# Fitting a helical minibinder to a yippee-like protein

Let us begin with the surface that the binder covers. It lies on Protein yippee-like, from flowering plants (Mesangiospermae), and it combines strands with neighbouring loops. The strands offer a valine and a tyrosine, one loop presents a glycine and a proline, and another sets charged side chains around a cysteine and a glycine.

Here is the target: MPSLASELRRPNPSLGRRKGRSRSPVARRDGWAAAMEGSVGLPRVYSCSNCGNHVCLHDDIISKSFHGTHGRAFLFSHGRNIVMGPKQDRLLMTGIHTVADAYCRDCGEVLGWRYERAYEETQRYKEGKFVFEKIKIVKENW

And here is our starting binder, 64 residues long: QLLSFESAEEPWREFRQIMENYRRLRRILEAAGNEELLRQLRELRRDFIRRFFDEWERRQRERE

Every structure and every effect on binding that we discuss is computed, and none is measured.

The binder meets the target with two helices. From helix 1, Trp12 and Phe15 rest on target Tyr103, while Arg23 forms a salt bridge with target Glu109. From helix 2, Arg45 and Ile49 meet target Cys107, Phe53 and Glu57 reach target Val83 and Arg105, and Trp56 lies over target Gly85 and Pro86. A script chooses the edits, and each variant is built on the running best and compared with it.

## 1. E9H/L44E

Neither Glu9 in helix 1 nor Leu44 in helix 2 keeps a steady contact with the target. The variant scores above the starting design and becomes the running best. His9 grazes target Pro86, Glu44 finds no regular partner, and the binder shifts, with its Arg45 no longer packing against target Cys107. These small changes do not explain the gain or tell us which edit supplies it.

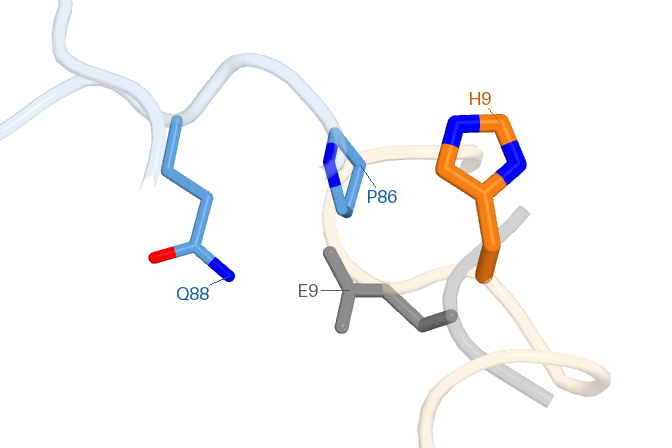
E9H beside target Pro86 and Gln88, with the old side chain gray, the new one orange and target residues blue. Here and below, any dashes link polar atoms that lie close in one sampled model; some don't hold up in repeat predictions, and the text doesn't count them.

## 2. I49V

Binder Ile49, in helix 2, leans on target Cys107. With valine there, predicted binding is improved, and we carry the edit forward. Val49 touches target Asp106, Cys107 and Gly108, and binder Arg45 gains a salt bridge to target Glu109. Valine keeps isoleucine's branching but is one carbon smaller, which probably lets the helix settle more snugly against this loop.

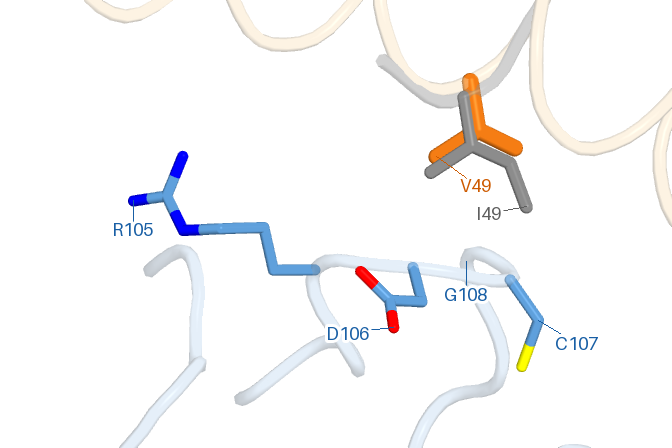
I49V against target Arg105 through Gly108, with the old binder laid onto the new pose.

## 3. R26F

In helix 1, Arg26 only brushes target Asn50. The edit is predicted to be neutral, so the running best stays. Phe26 makes no lasting contact, and binder Arg45 loses its hydrogen bond to the target Cys107 backbone and its salt bridge to target Glu109. Apparently those links can lapse at little cost.

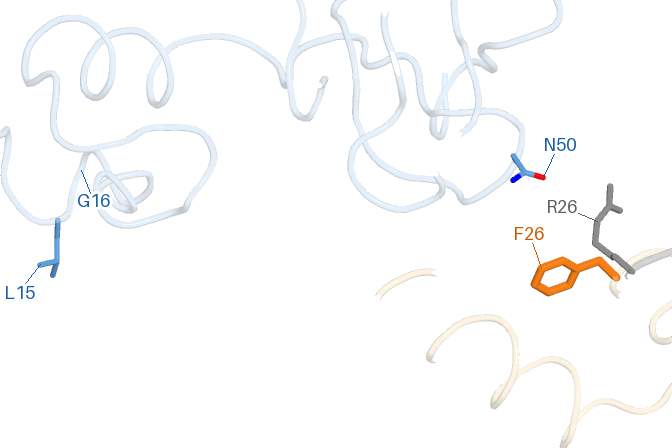
R26F near target Leu15, Gly16 and Asn50.

## 4. E43Q/F53L

Both positions belong to helix 2. Glu43 has no stable target partner, whereas Phe53 spans target Val83, Tyr103, Arg105 and Gly108. Computed binding goes down, and neither edit is kept. Leu53 reaches only Val83 and Arg105, the binder moves, and its Arg45 loses the same polar links. The missing aromatic ring is the likelier cause, although the pair does not isolate it.

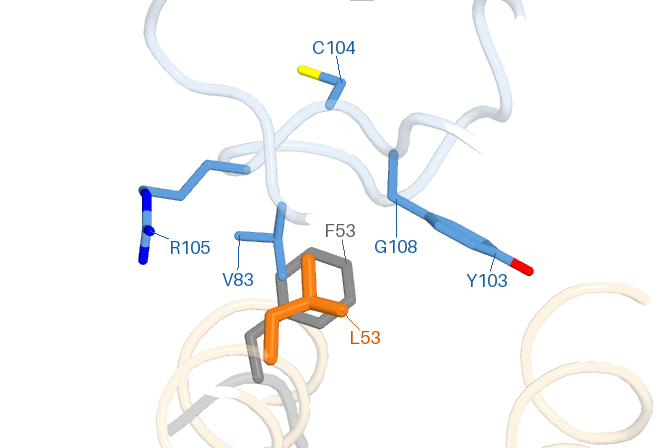
F53L among target Val83, Tyr103, Cys104, Arg105 and Gly108.

## 5. W12I

Trp12 extends from helix 1 across target Gly85, Pro86 and Tyr103. This variant scores far below the running best and is dropped. Ile12 holds only Pro86. Binder His9 and Phe15 gain some packing, but binder Arg45 loses its polar links and Phe53 leaves target Arg105. A broad, flat indole probably covers the exposed backbone at glycine, and the rings nearby, in a way that isoleucine cannot.

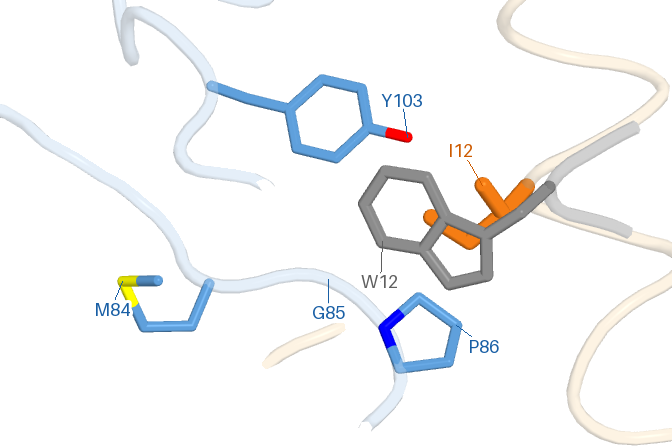
W12I facing target Met84, Gly85, Pro86 and Tyr103.

## 6. R26V

We return to binder Arg26 and its glancing contact with target Asn50. Predicted binding is essentially unchanged, and arginine stays. Val26 does not engage the target. As the binder shifts, its Arg46 gains a salt bridge to target Asp106 while its Arg45 loses its polar links. A hydrophobic side chain at position 26 seems to find nothing useful to cover.

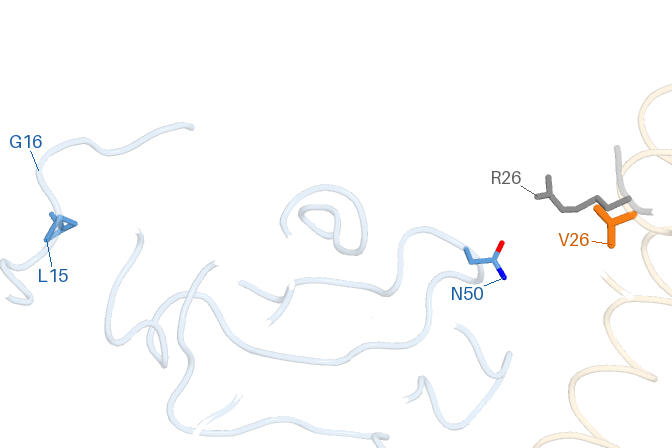
R26V with target Leu15, Gly16 and Asn50.

## 7. W12R

Now arginine replaces binder Trp12, the residue lying on target Gly85, Pro86 and Tyr103. The edit is predicted to be strongly deleterious, and we discard it. The binder can no longer be placed reliably, so we have no new contacts to read. Presumably a flexible, charged chain is a poor substitute for a large ring on this mostly nonpolar patch.

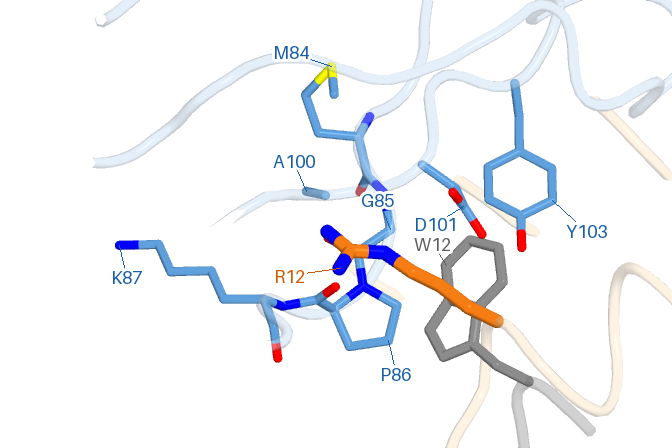
W12R laid onto the earlier design's pose, near target residues including Gly85, Pro86 and Tyr103.

## 8. M19I/R26Q

Along helix 1, Met19 skims target Cys107 and Gly108, and Arg26 just reaches target Asn50. Computed binding goes up, and both edits enter the running best. Ile19 lightly touches target Cys107 through Glu109, and Gln26 still only grazes Asn50. The binder repositions, however, bringing its Phe15 onto target Gly108. Better seating of the helix may be the reason, but we cannot credit either edit alone.

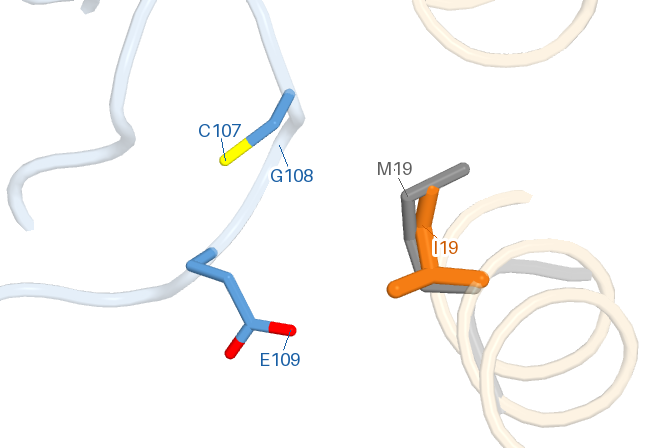
M19I beside target Cys107, Gly108 and Glu109, with the old binder laid onto the new pose.

## 9. E14D/Q40I

Glu14 in helix 1 and Gln40 in helix 2 both lack a consistent target contact. The variant scores about level with the running best, which stands. Although the pose moves, neither new residue engages the target, as we might expect of positions outside the interface.

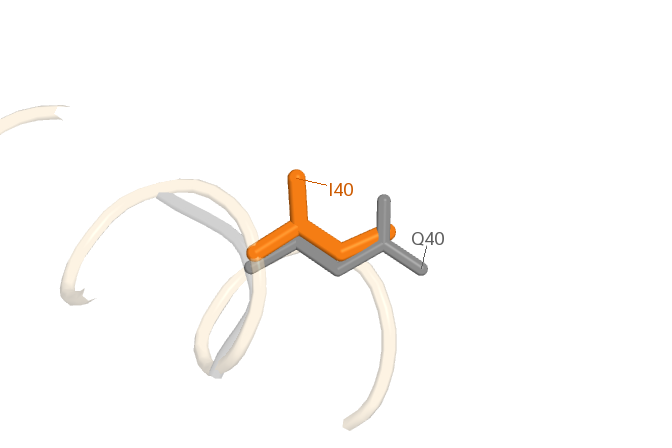
Q40I, with the old binder laid onto the new pose and no target residue close enough to draw.

## 10. E6Q/R45P

Glu6, in helix 1, has no regular target partner. Arg45, in helix 2, at this stage rests on target Cys107, hydrogen-bonds to its backbone and pairs with target Glu109. Predicted binding is greatly reduced, and the edits are left behind. No trustworthy pose emerges. Proline lacks the backbone NH that a helix needs, so distortion of helix 2 is a plausible cause, though E6Q is not tested separately.

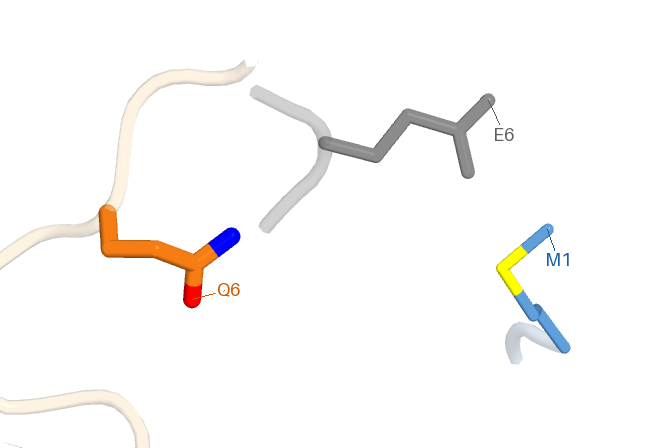
E6Q near target Met1, with the variant laid onto the earlier design's pose.

## 11. R23N/L37A

Arg23 in helix 1 makes a salt bridge with target Glu109, while Leu37 in helix 2 has no sustained contact. Together the edits are predicted to be beneficial, and we keep both. Asn23 hydrogen-bonds to Glu109, and Ala37 remains outside the interface. In the shifted pose, binder His9 meets target Gln88, binder Ile19 settles on target Gly108, and binder Gln26 hydrogen-bonds to target Asn50. The shorter asparagine may let helix 1 approach more closely, though L37A could also contribute.

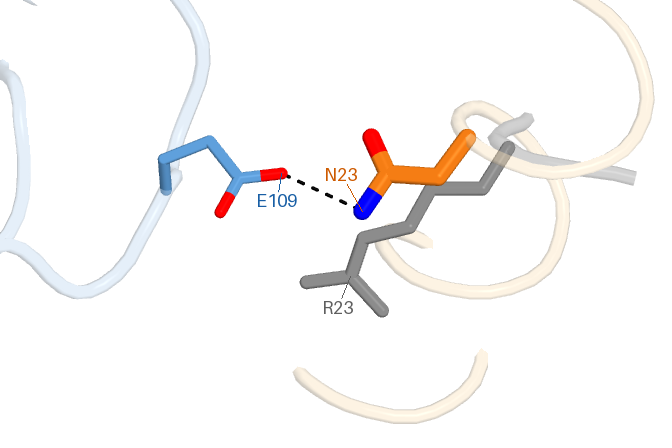
R23N opposite target Glu109.

## 12. I19F/R45Y

Binder Ile19 sits on target Gly108, and binder Arg45 engages target Cys107 and Glu109. Computed binding goes down sharply, so the running best holds. Phe19 spreads over target Cys107 through Glu109, and Tyr45 keeps the Cys107 contacts but cannot form the salt bridge. The binder shifts, its Asn23 and Gln26 lose their hydrogen bonds, and its Val49 leaves Gly108. Added bulk at one or both sites probably pushes the neighbouring residues out of place.

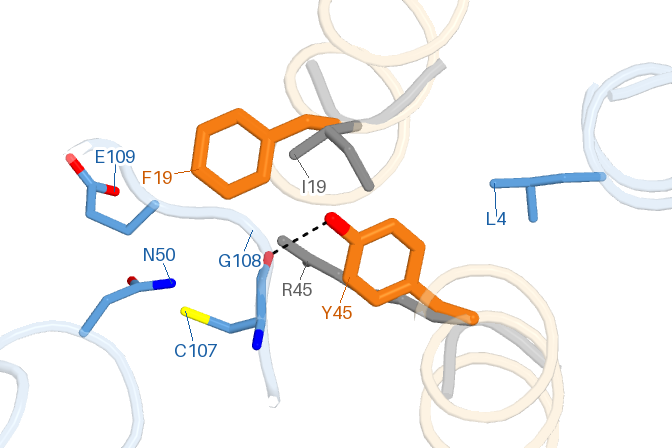
I19F/R45Y near target Asn50 and Cys107 through Glu109, with the old binder laid onto the new pose.

## 13. R50Y/F53I

In helix 2, binder Arg50 has no steady contact, while Phe53 covers target Val83, Tyr103, Arg105 and Gly108. The pair scores far below the running best and is set aside. Tyr50 finds no partner, and Ile53 touches only Val83. Further along the helix, Trp56 loses its hold on target Met84 and Gly85, and Glu57 its salt bridge to target Arg105. As with leucine, removing the ring at position 53 is the likely, but unisolated, cause.

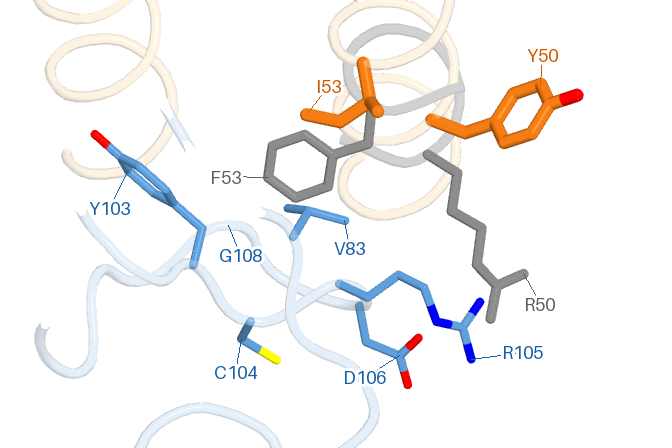
R50Y/F53I with target Val83, Tyr103, Cys104, Arg105, Asp106 and Gly108.

## 14. R46K

Arg46, in helix 2, makes marginal contact with target Asp106. Lysine is predicted to be neutral here and is not adopted. It lies against Asp106 and forms a salt bridge, but the pose shifts and binder His9 comes away from target Pro86 and Gln88. The local gain and the distant loss may cancel.

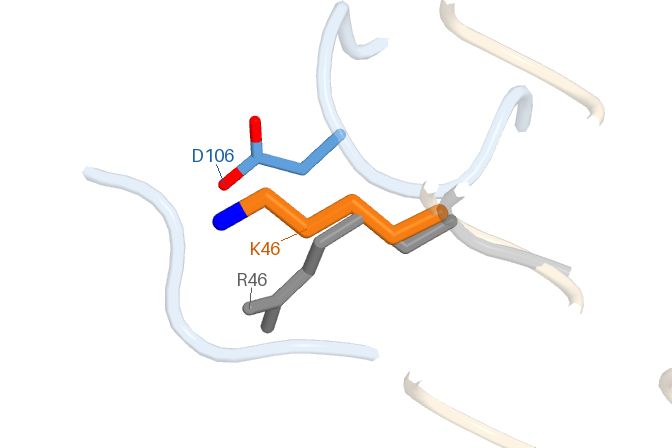
R46K next to target Asp106.

## 15. R45H/F53W

Binder Arg45 contacts target Cys107 and Glu109, and binder Phe53 lies across target Val83, Tyr103, Arg105 and Gly108. With both replaced, predicted binding is reduced, and we keep neither edit. Trp53 preserves the packing and adds a hydrogen bond to the Arg105 backbone, while His45 retains Cys107 without the salt bridge. Binder His9 leaves target Pro86, and binder Asn23 takes over target Asn50 from Gln26. That salt bridge lapses harmlessly in earlier variants, so the contacts offer no clear explanation.

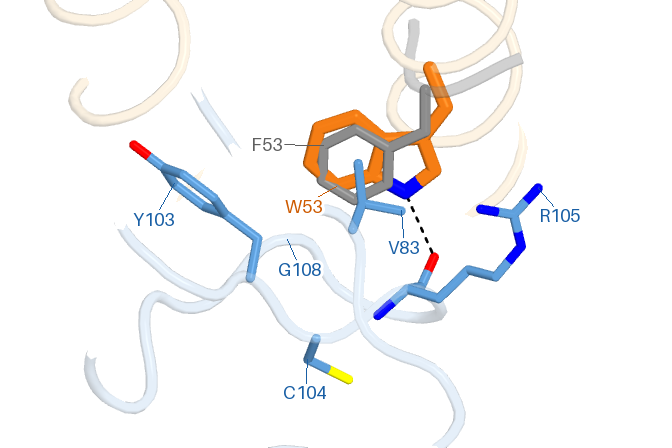
F53W among target Val83, Tyr103, Cys104, Arg105 and Gly108.

## 16. R16M/V49I

Arg16 in helix 1 hydrogen-bonds to target Tyr103, and Val49 in helix 2 fits against target Asp106 through Gly108. The combination is predicted to be highly deleterious and goes no further. Met16 touches Tyr103 without the hydrogen bond, and Ile49 trades target Asp106 for Arg105. As the binder moves, its His9 and Phe15 lose packing. This agrees with the earlier preference for valine, although the missing hydrogen bond may matter too.

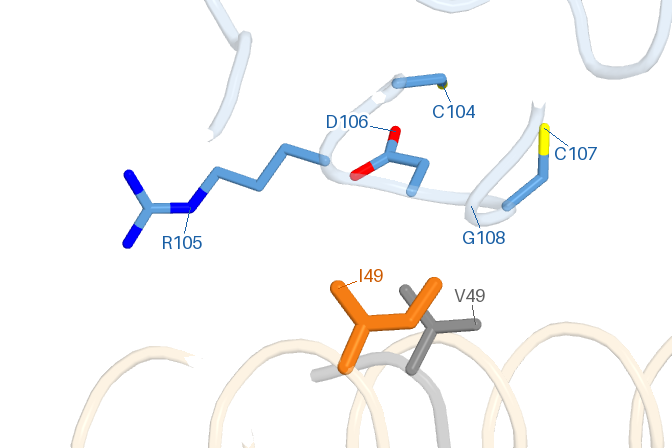
V49I against target Cys104 through Gly108.

## 17. H9W/W56Y

His9 in helix 1 rests on target Pro86 and Gln88. Trp56 in helix 2 covers target Gly85 and Pro86 and hydrogen-bonds to the target Met84 backbone. The variant scores below the running best, which remains in place. Trp9 has no dependable contact, and Tyr56 merely skims target Val83 through Pro86. Tyrosine probably cannot match the indole's breadth and the position of its NH, but either edit could account for the loss.

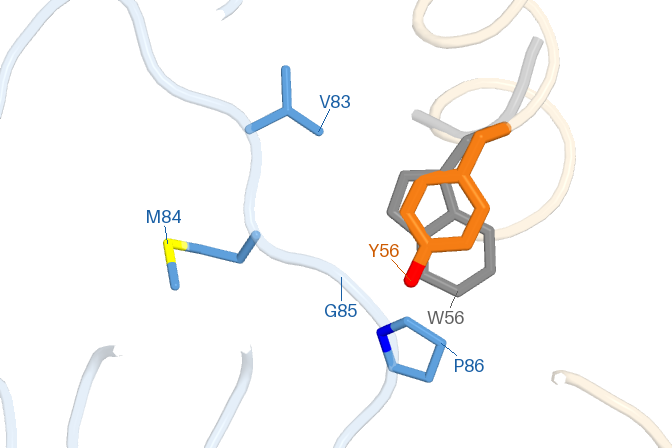
W56Y alongside target Val83, Met84, Gly85 and Pro86.

## What this target wants from a binder

The overall best is variant 11, which carries E9H/M19I/R23N/R26Q/L37A/L44E/I49V. Its predicted binding is greatly improved over the start, and its interface is modelled with confidence.

Here is its sequence: QLLSFESAHEPWREFRQIIENYNRLQRILEAAGNEEALRQLREERRDFVRRFFDEWERRQRERE

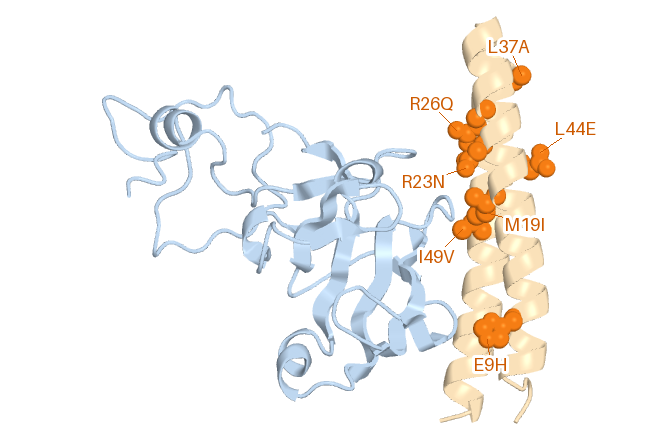
The whole final complex, with the target pale blue, the binder pale orange and the side chains that differ from the start as orange spheres.

The predictions favor an aromatic core on the binder: Trp12 and Trp56 over target Gly85 and Pro86, and Phe15 and Phe53 against target Tyr103 and Gly108. The evidence is firmest for Trp12, which is edited alone. Support for Phe53 and Trp56 comes from paired edits, and for Phe15 from contacts only.

Against the target loop around Cys107, they favor compact, branched side chains, namely binder Val49 and, less certainly, Ile19. Polar binder residues complete the rim: His9 at target Pro86 and Gln88, Arg16 at target Tyr103, Asn23 at target Glu109, Gln26 at target Asn50, Arg45 at target Cys107 and Glu109, and Glu57 at target Arg105.

They argue against removing the binder's rings at 12 and 53 and, on the evidence of paired edits, against proline at 45 or bulky aromatics at 19 and 45 together. Hydrophobic residues at 26 bring no predicted gain, and an extra salt bridge need not either. What the predictions seem to reward is a set of side chains that lets both helices sit against the target at once.